# Designing a minibinder for a Halorubrum DUF7344 domain-containing protein

Target sequence: MTDTDTSLATLFDVLSHARRRSIILAVACAPAGVQLRTVAEFQYAIEHDVTPTAAATRSVTILQTNLKRSHLEPLEAAGCITRSGDRLHAGPTHGWALALIAVGALVGA

Starting binder sequence: MRFDFASPEGRKEFAEASVNFLKENGGAEYPELKEQLERAERAIREGKAPERLLPVGKILDAYQRYFEQ

The two are predicted to dock like this:
């Protein structure tokens, strides 16, 4: 089993990206898992201050590709999420990642 | 587990649960995290909420309600 010290440093590095923090939060809201496309709609809504249903299809597809290409593998490698196809689930370190996000938001600027 | 991320009370509750989770799982044994946990505990005692989560919190609240239907 991986030492938590090693995982903590990895978690801090992984959590330095806003889109990765948003993925972790979205998964927390979906106990049965969440489709990557839905996460992309969520992320579009955050970045553009709109409802998820107002997101333009092409813009969401571009964002979905970015999440898949740039963010899913680091999150998986850190154990924060797992994938079943394009459906994302909480991984073994998800609880730690989620809690670190909360604490960072409280004590960070 | 449900938190009202759109309200300061809900965000504070999330932060409290998160601090407790980290303490229960040995987080205070890590020097870099121990200091953050101490600051987080102080902020909670002072009634502070993680306000940087507000924009994300509104969207998360909508998703929680969506998934519950």

All structures here are models, and every gain, loss or lack of change in binding is computed rather than measured.

## The binder's loop and helical faces

The first variant makes binder edits Y30T, L53Y and L60K, and falls far behind the starting design in the prediction. No reliable pose emerges. The original residues lie against target L8, A105 and the L25/C29/F42 patch, respectively. Charged lysine seems ill suited to that nonpolar patch, though no edit can be singled out.

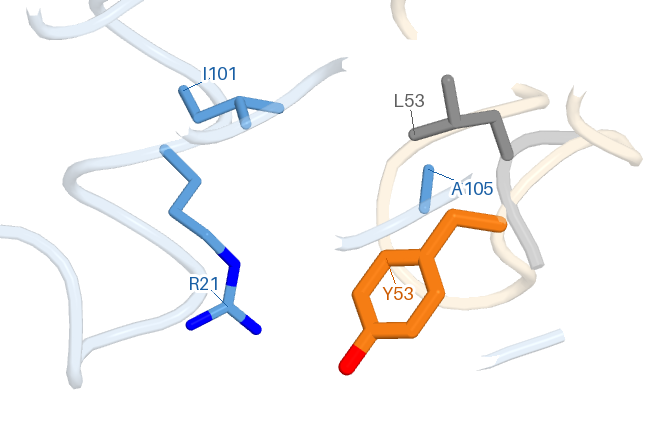
L53Y near target R21, I101 and A105, with the old side chain gray, the new one orange and target residues blue. In every panel, a dashed line is a polar contact in that particular model; only those that persist from model to model count as bonds in the text.

With F21Y, L22A and L53N, predicted affinity decreases sharply, and the binder's placement is again uncertain. Alanine probably cannot fill the space binder L22 occupies against target W96, A99 and L100, while asparagine brings a polar group to a nonpolar contact.

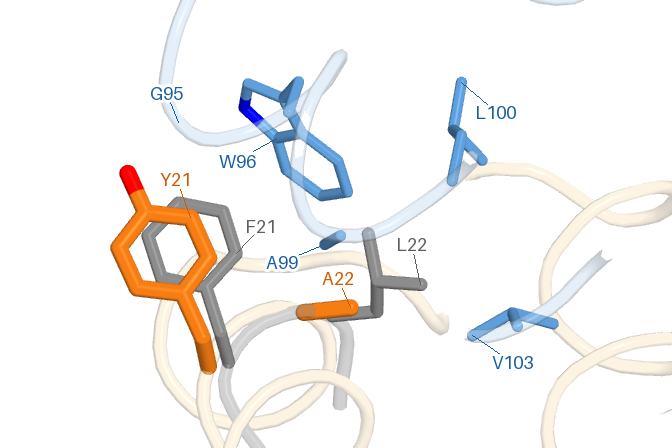
L22A and F21Y beside target G95, W96, A99 and L100.

Y30V, A40L and L60F together finish about level with the current lead, still the starting design. Binder V30 only grazes target L8, but L40 reaches target V103 and L106, and F60 keeps target L25 and C29 while trading F42 for A28 and L98. Gains and losses may cancel.

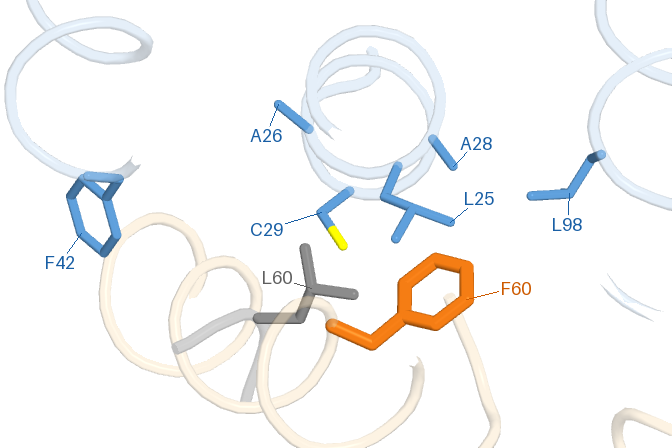
L60F among target L25, A28, C29, F42 and L98.

Predicted affinity decreases steeply with F14Q, A40I and R52H. The pose shifts, with binder I40 meeting target V103 and H52 hydrogen-bonding to the target G104 backbone. Polar Q14 largely gives up phenylalanine's packing on target L98 and A102, a plausible cost.

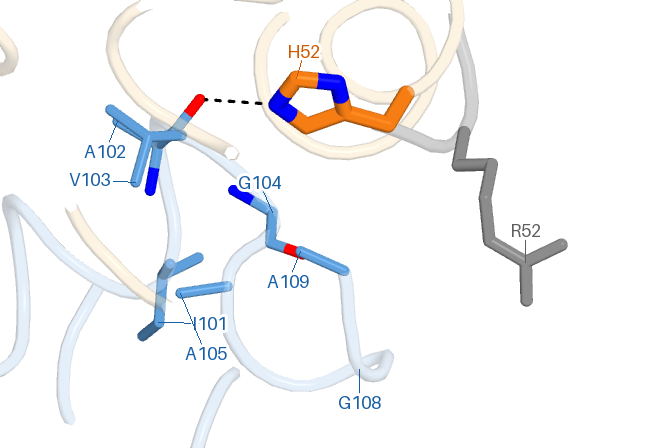
R52H near target V103, G104 and A109.

## Around target I46 and L106

Y30V with V56K comes out behind in the prediction. Binder V30 still meets target L8, but K56 finds no lasting partner where valine rested on target I46. Since Y30V was tolerated earlier, the lysine is the likelier cause.

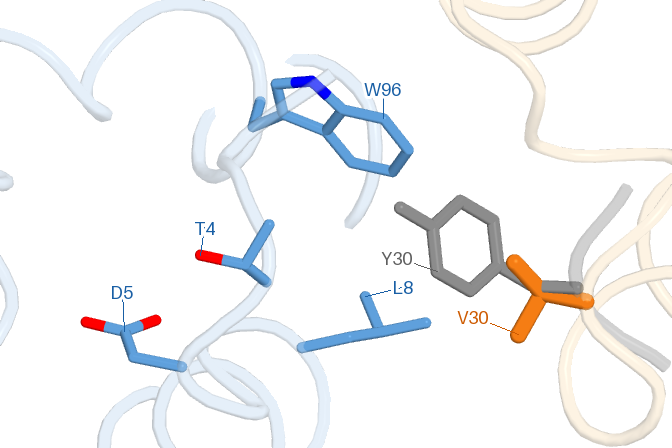
Y30V beside target L8 and W96.

A40G and I59V leave predicted affinity essentially unchanged. Binder position 40 has little contact before or after, and the shorter V59 still covers target F42, A45 and I46.

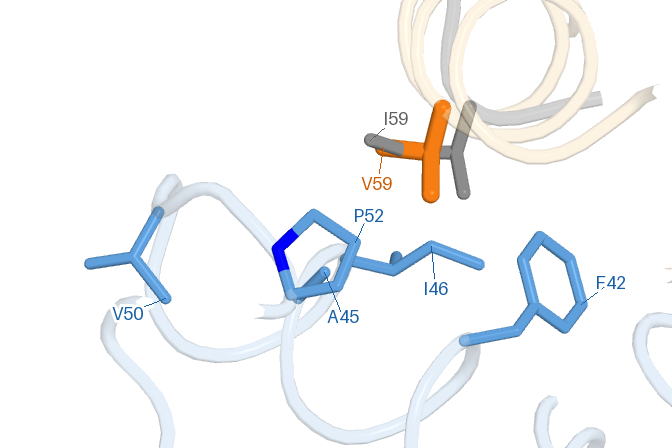
I59V against target F42, A45 and I46.

The variant carrying F14V and A49M also ties in the prediction. Binder V14 loses target L98 and only skims A102, while M49, like alanine, hardly reaches target L106. Position 14 can apparently shrink if it stays nonpolar, perhaps helped by new packing elsewhere.

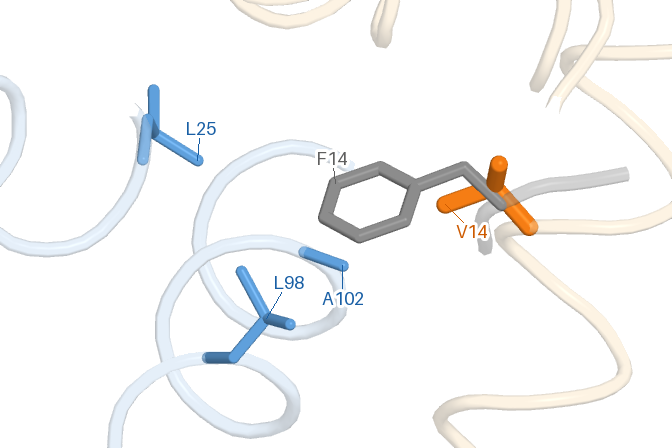
F14V near target L25, L98 and A102.

P50E and R52A bring a large decrease in predicted affinity. No dependable pose results, so the cause is unclear. At the start of helix 3, binder P50 had covered target A105 and L106, a poor setting for glutamate, and R52 had reached target A109.

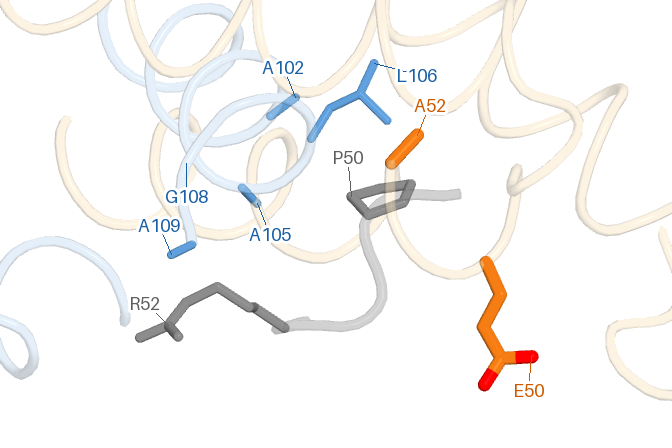
P50E and R52A, laid onto the earlier design's pose, near target A105, L106 and A109.

A43I with L53P comes out ahead in the prediction and becomes the current lead. On helix 2, binder I43 adds target V107 to alanine's contact with L106, whereas P53 only brushes target A105 and L106. Helix 3 resettles, moving binder V56 from target I46 to L25. Fuller hydrophobic packing by I43 may explain the gain, but the edits are not tested separately.

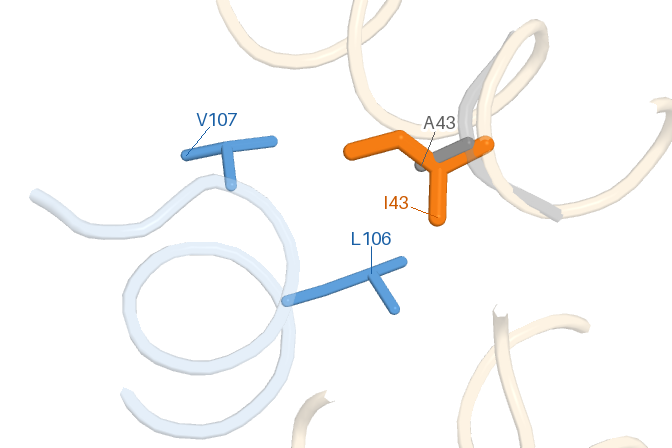
A43I against target L106 and V107.

## Binder helices 1 and 3

A62Y and Y63M land far behind the current lead in the prediction. Binder Y62 keeps target F42 and adds P52, M63 retains tyrosine's partners, target A26, C29 and F42, and binder Y66 loses target T38. These modest changes do not explain so large a drop.

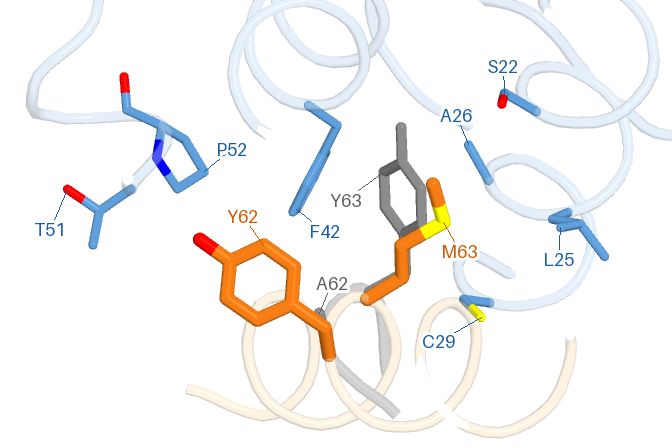
Y63M and A62Y near target A26, C29, F42 and P52.

For V19I with L60H, predicted affinity decreases heavily. Binder position 19 stays at the fringe of target V103, while H60 touches target C29 instead of L25. A polar ring is probably a poor substitute for leucine on this hydrophobic surface.

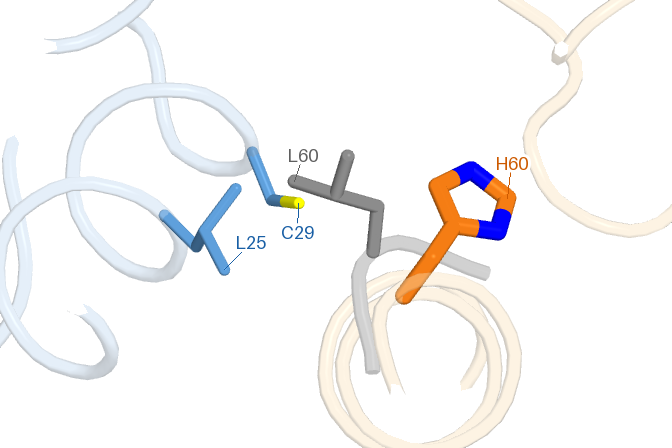
L60H beside target L25 and C29.

R2N, F21Y and P53L increase predicted affinity, and this variant becomes the current lead, with I43 retained. Binder N2 has no stable target contact, and Y21 lies on target G95 and W96 as phenylalanine did. The restored L53 packs against target A102 and L106, and binder A15 and A40 also gain L106. Tighter packing there is the likeliest source of the gain.

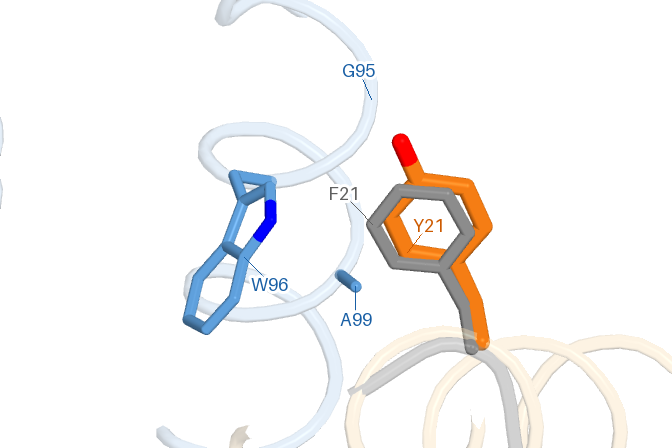
F21Y against target G95, W96 and A99.

The combination of F14R, A49I and I59V trails by a wide margin in the prediction. Binder V59 keeps target L25 and I46, and I49 gains target L106, though binder A15 and A40 lose it. R14 holds target A102 but not L98. As with glutamine, a polar side chain seems unwelcome on this patch.

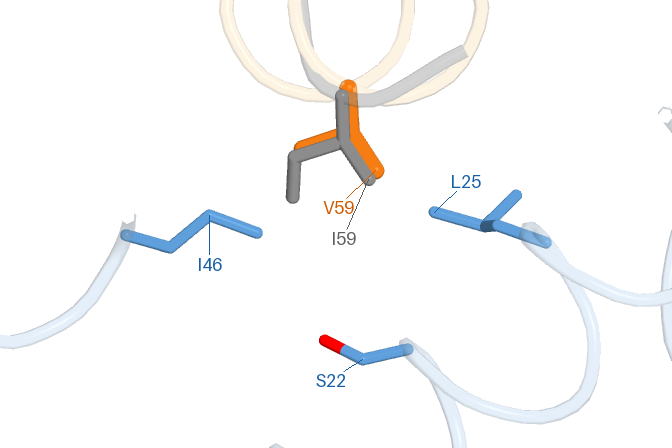
I59V near target S22, L25 and I46.

## From target L8 across to F42

Y30H and Q36R make little difference to predicted affinity. In the binder's loop, H30 keeps target L8, loses M1 and hydrogen-bonds to D5, while R36 settles against target F12. Neither new contact yields an evident benefit.

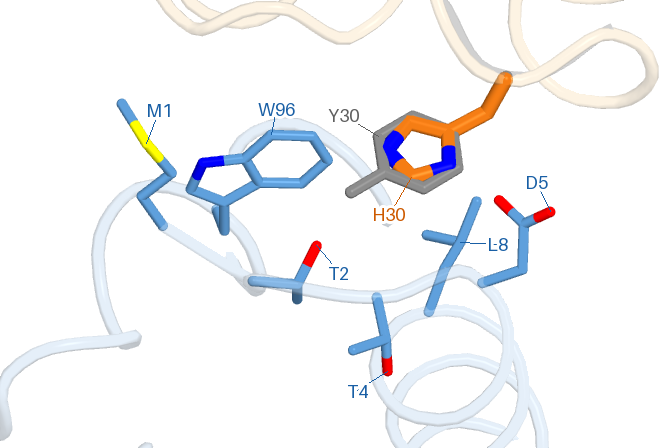
Y30H near target M1, D5 and L8.

Predicted affinity decreases with A15M, R39F and I59L. Binder M15 spreads over target A102, V103 and L106, and L59 keeps isoleucine's partners. However, F39 cannot make arginine's hydrogen bond to the target V107 backbone, and binder A40, I43 and I44 each lose packing nearby. The loosening of helix 2 may outweigh the added contacts.

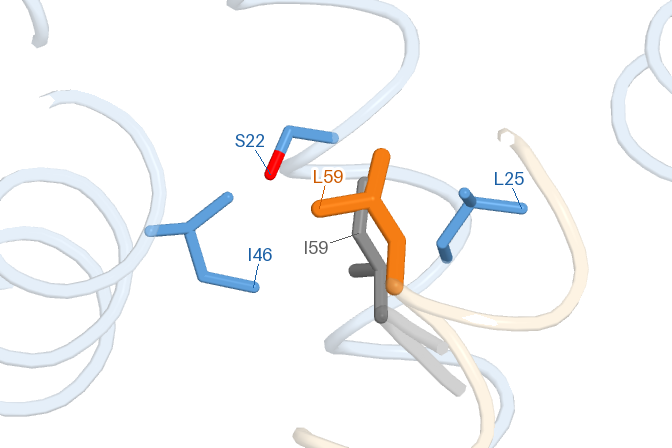
I59L beside target S22, L25 and I46.

Y30F, I43L and L60Y come out far behind in the prediction. Binder F30 loses target M1, and L43 keeps target L106 and V107. Y60 leaves target L25, packs on A26, C29 and F42, and hydrogen-bonds to the S22 backbone. Phenylalanine was tolerated here in the starting design, so the hydroxyl may be at fault, although the other edits could contribute.

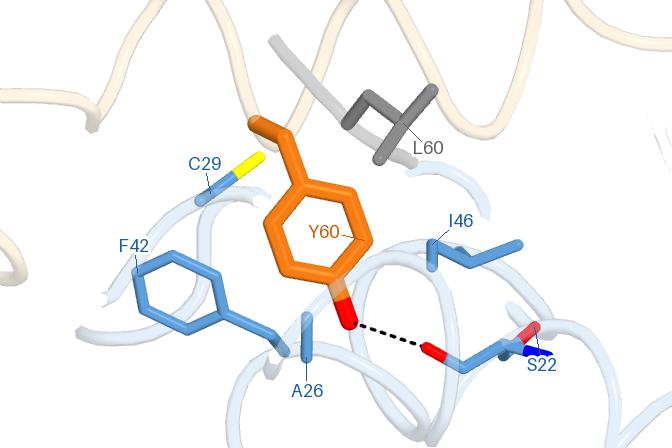
L60Y near target S22, A26, C29 and F42, with the old binder laid onto the new pose.

With I43V and Y66K, predicted affinity holds roughly steady. Binder V43 keeps target L106 but not V107, and K66 keeps target F42 but not T38. Those lost contacts appear dispensable in this setting.

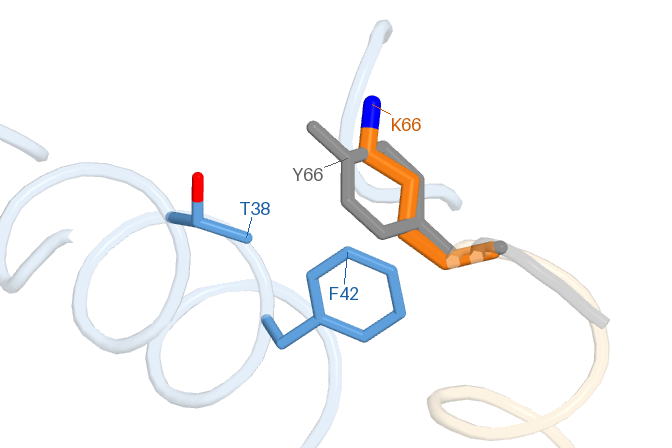
Y66K near target T38 and F42.

L33A, I59M and Y66A fall behind in the prediction. Binder M59 adds target S22, and A66 gives up target T38, as lysine did. The more telling loss is probably at binder position 33, where leucine bridged target L8, W96 and L100 and alanine scarcely reaches L8.

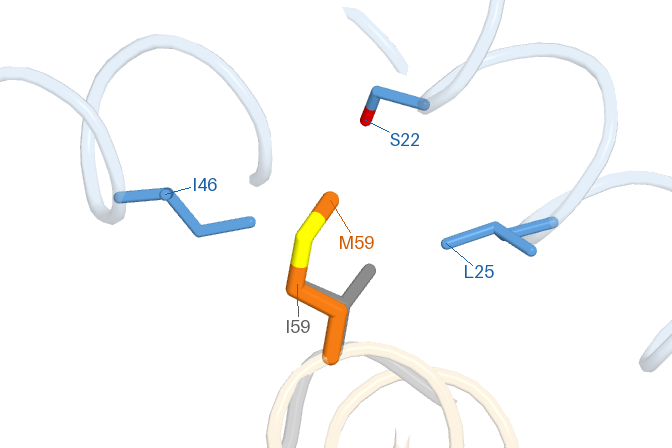
I59M against target S22, L25 and I46.

F14Y with Q36D draws about even with the current lead in the prediction. Binder Y14 preserves the ring's packing on target L98 and A102 and adds a hydrogen bond to the L98 backbone, with no clear benefit. Binder D36, like glutamine, stays peripheral.

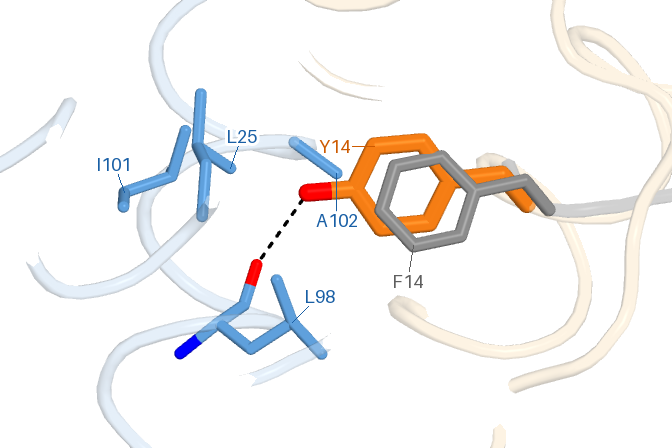
F14Y beside target L98, I101 and A102.

## What the target wants from a binder

The best design carries R2N, F21Y and A43I, with position 53 back to leucine. It comes out far ahead of the start in the prediction, and its interface is confidently modelled.

Final binder sequence: MNFDFASPEGRKEFAEASVNYLKENGGAEYPELKEQLERAERIIREGKAPERLLPVGKILDAYQRYFEQ

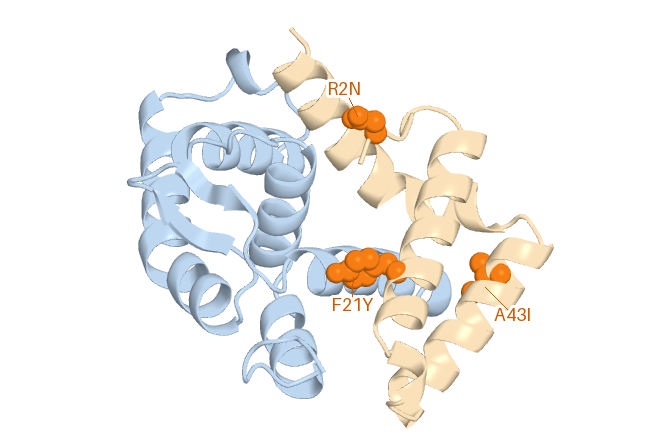
The final complex, with the target pale blue, the binder pale orange and side chains that differ from the start as orange spheres.

The predictions favor broad hydrophobic coverage, although edits always came in groups, so individual preferences are inferences. Around target A102, L106 and V107, they favor binder L53 and a branched isoleucine or valine at 43, with R39 and R52 hydrogen-bonding to the target backbone. Around target L8 and W96 to L100, they favor an aromatic ring at binder 21, leucines at 22 and 33, and a largely nonpolar residue at 14. Across target L25, C29, F42 and I46, they favor aliphatic side chains at binder 56, 59 and 60, followed by aromatic Y63 and the unedited F67.

Binder positions 30, 36 and 66 appear more forgiving. The predictions disfavor variants with glutamine or arginine at 14, charge at 50 or 56, tyrosine or asparagine at 53, lysine, histidine or tyrosine at 60, or alanine at 22 or 33. An extra hydrogen bond does not appear to make up for lost nonpolar packing.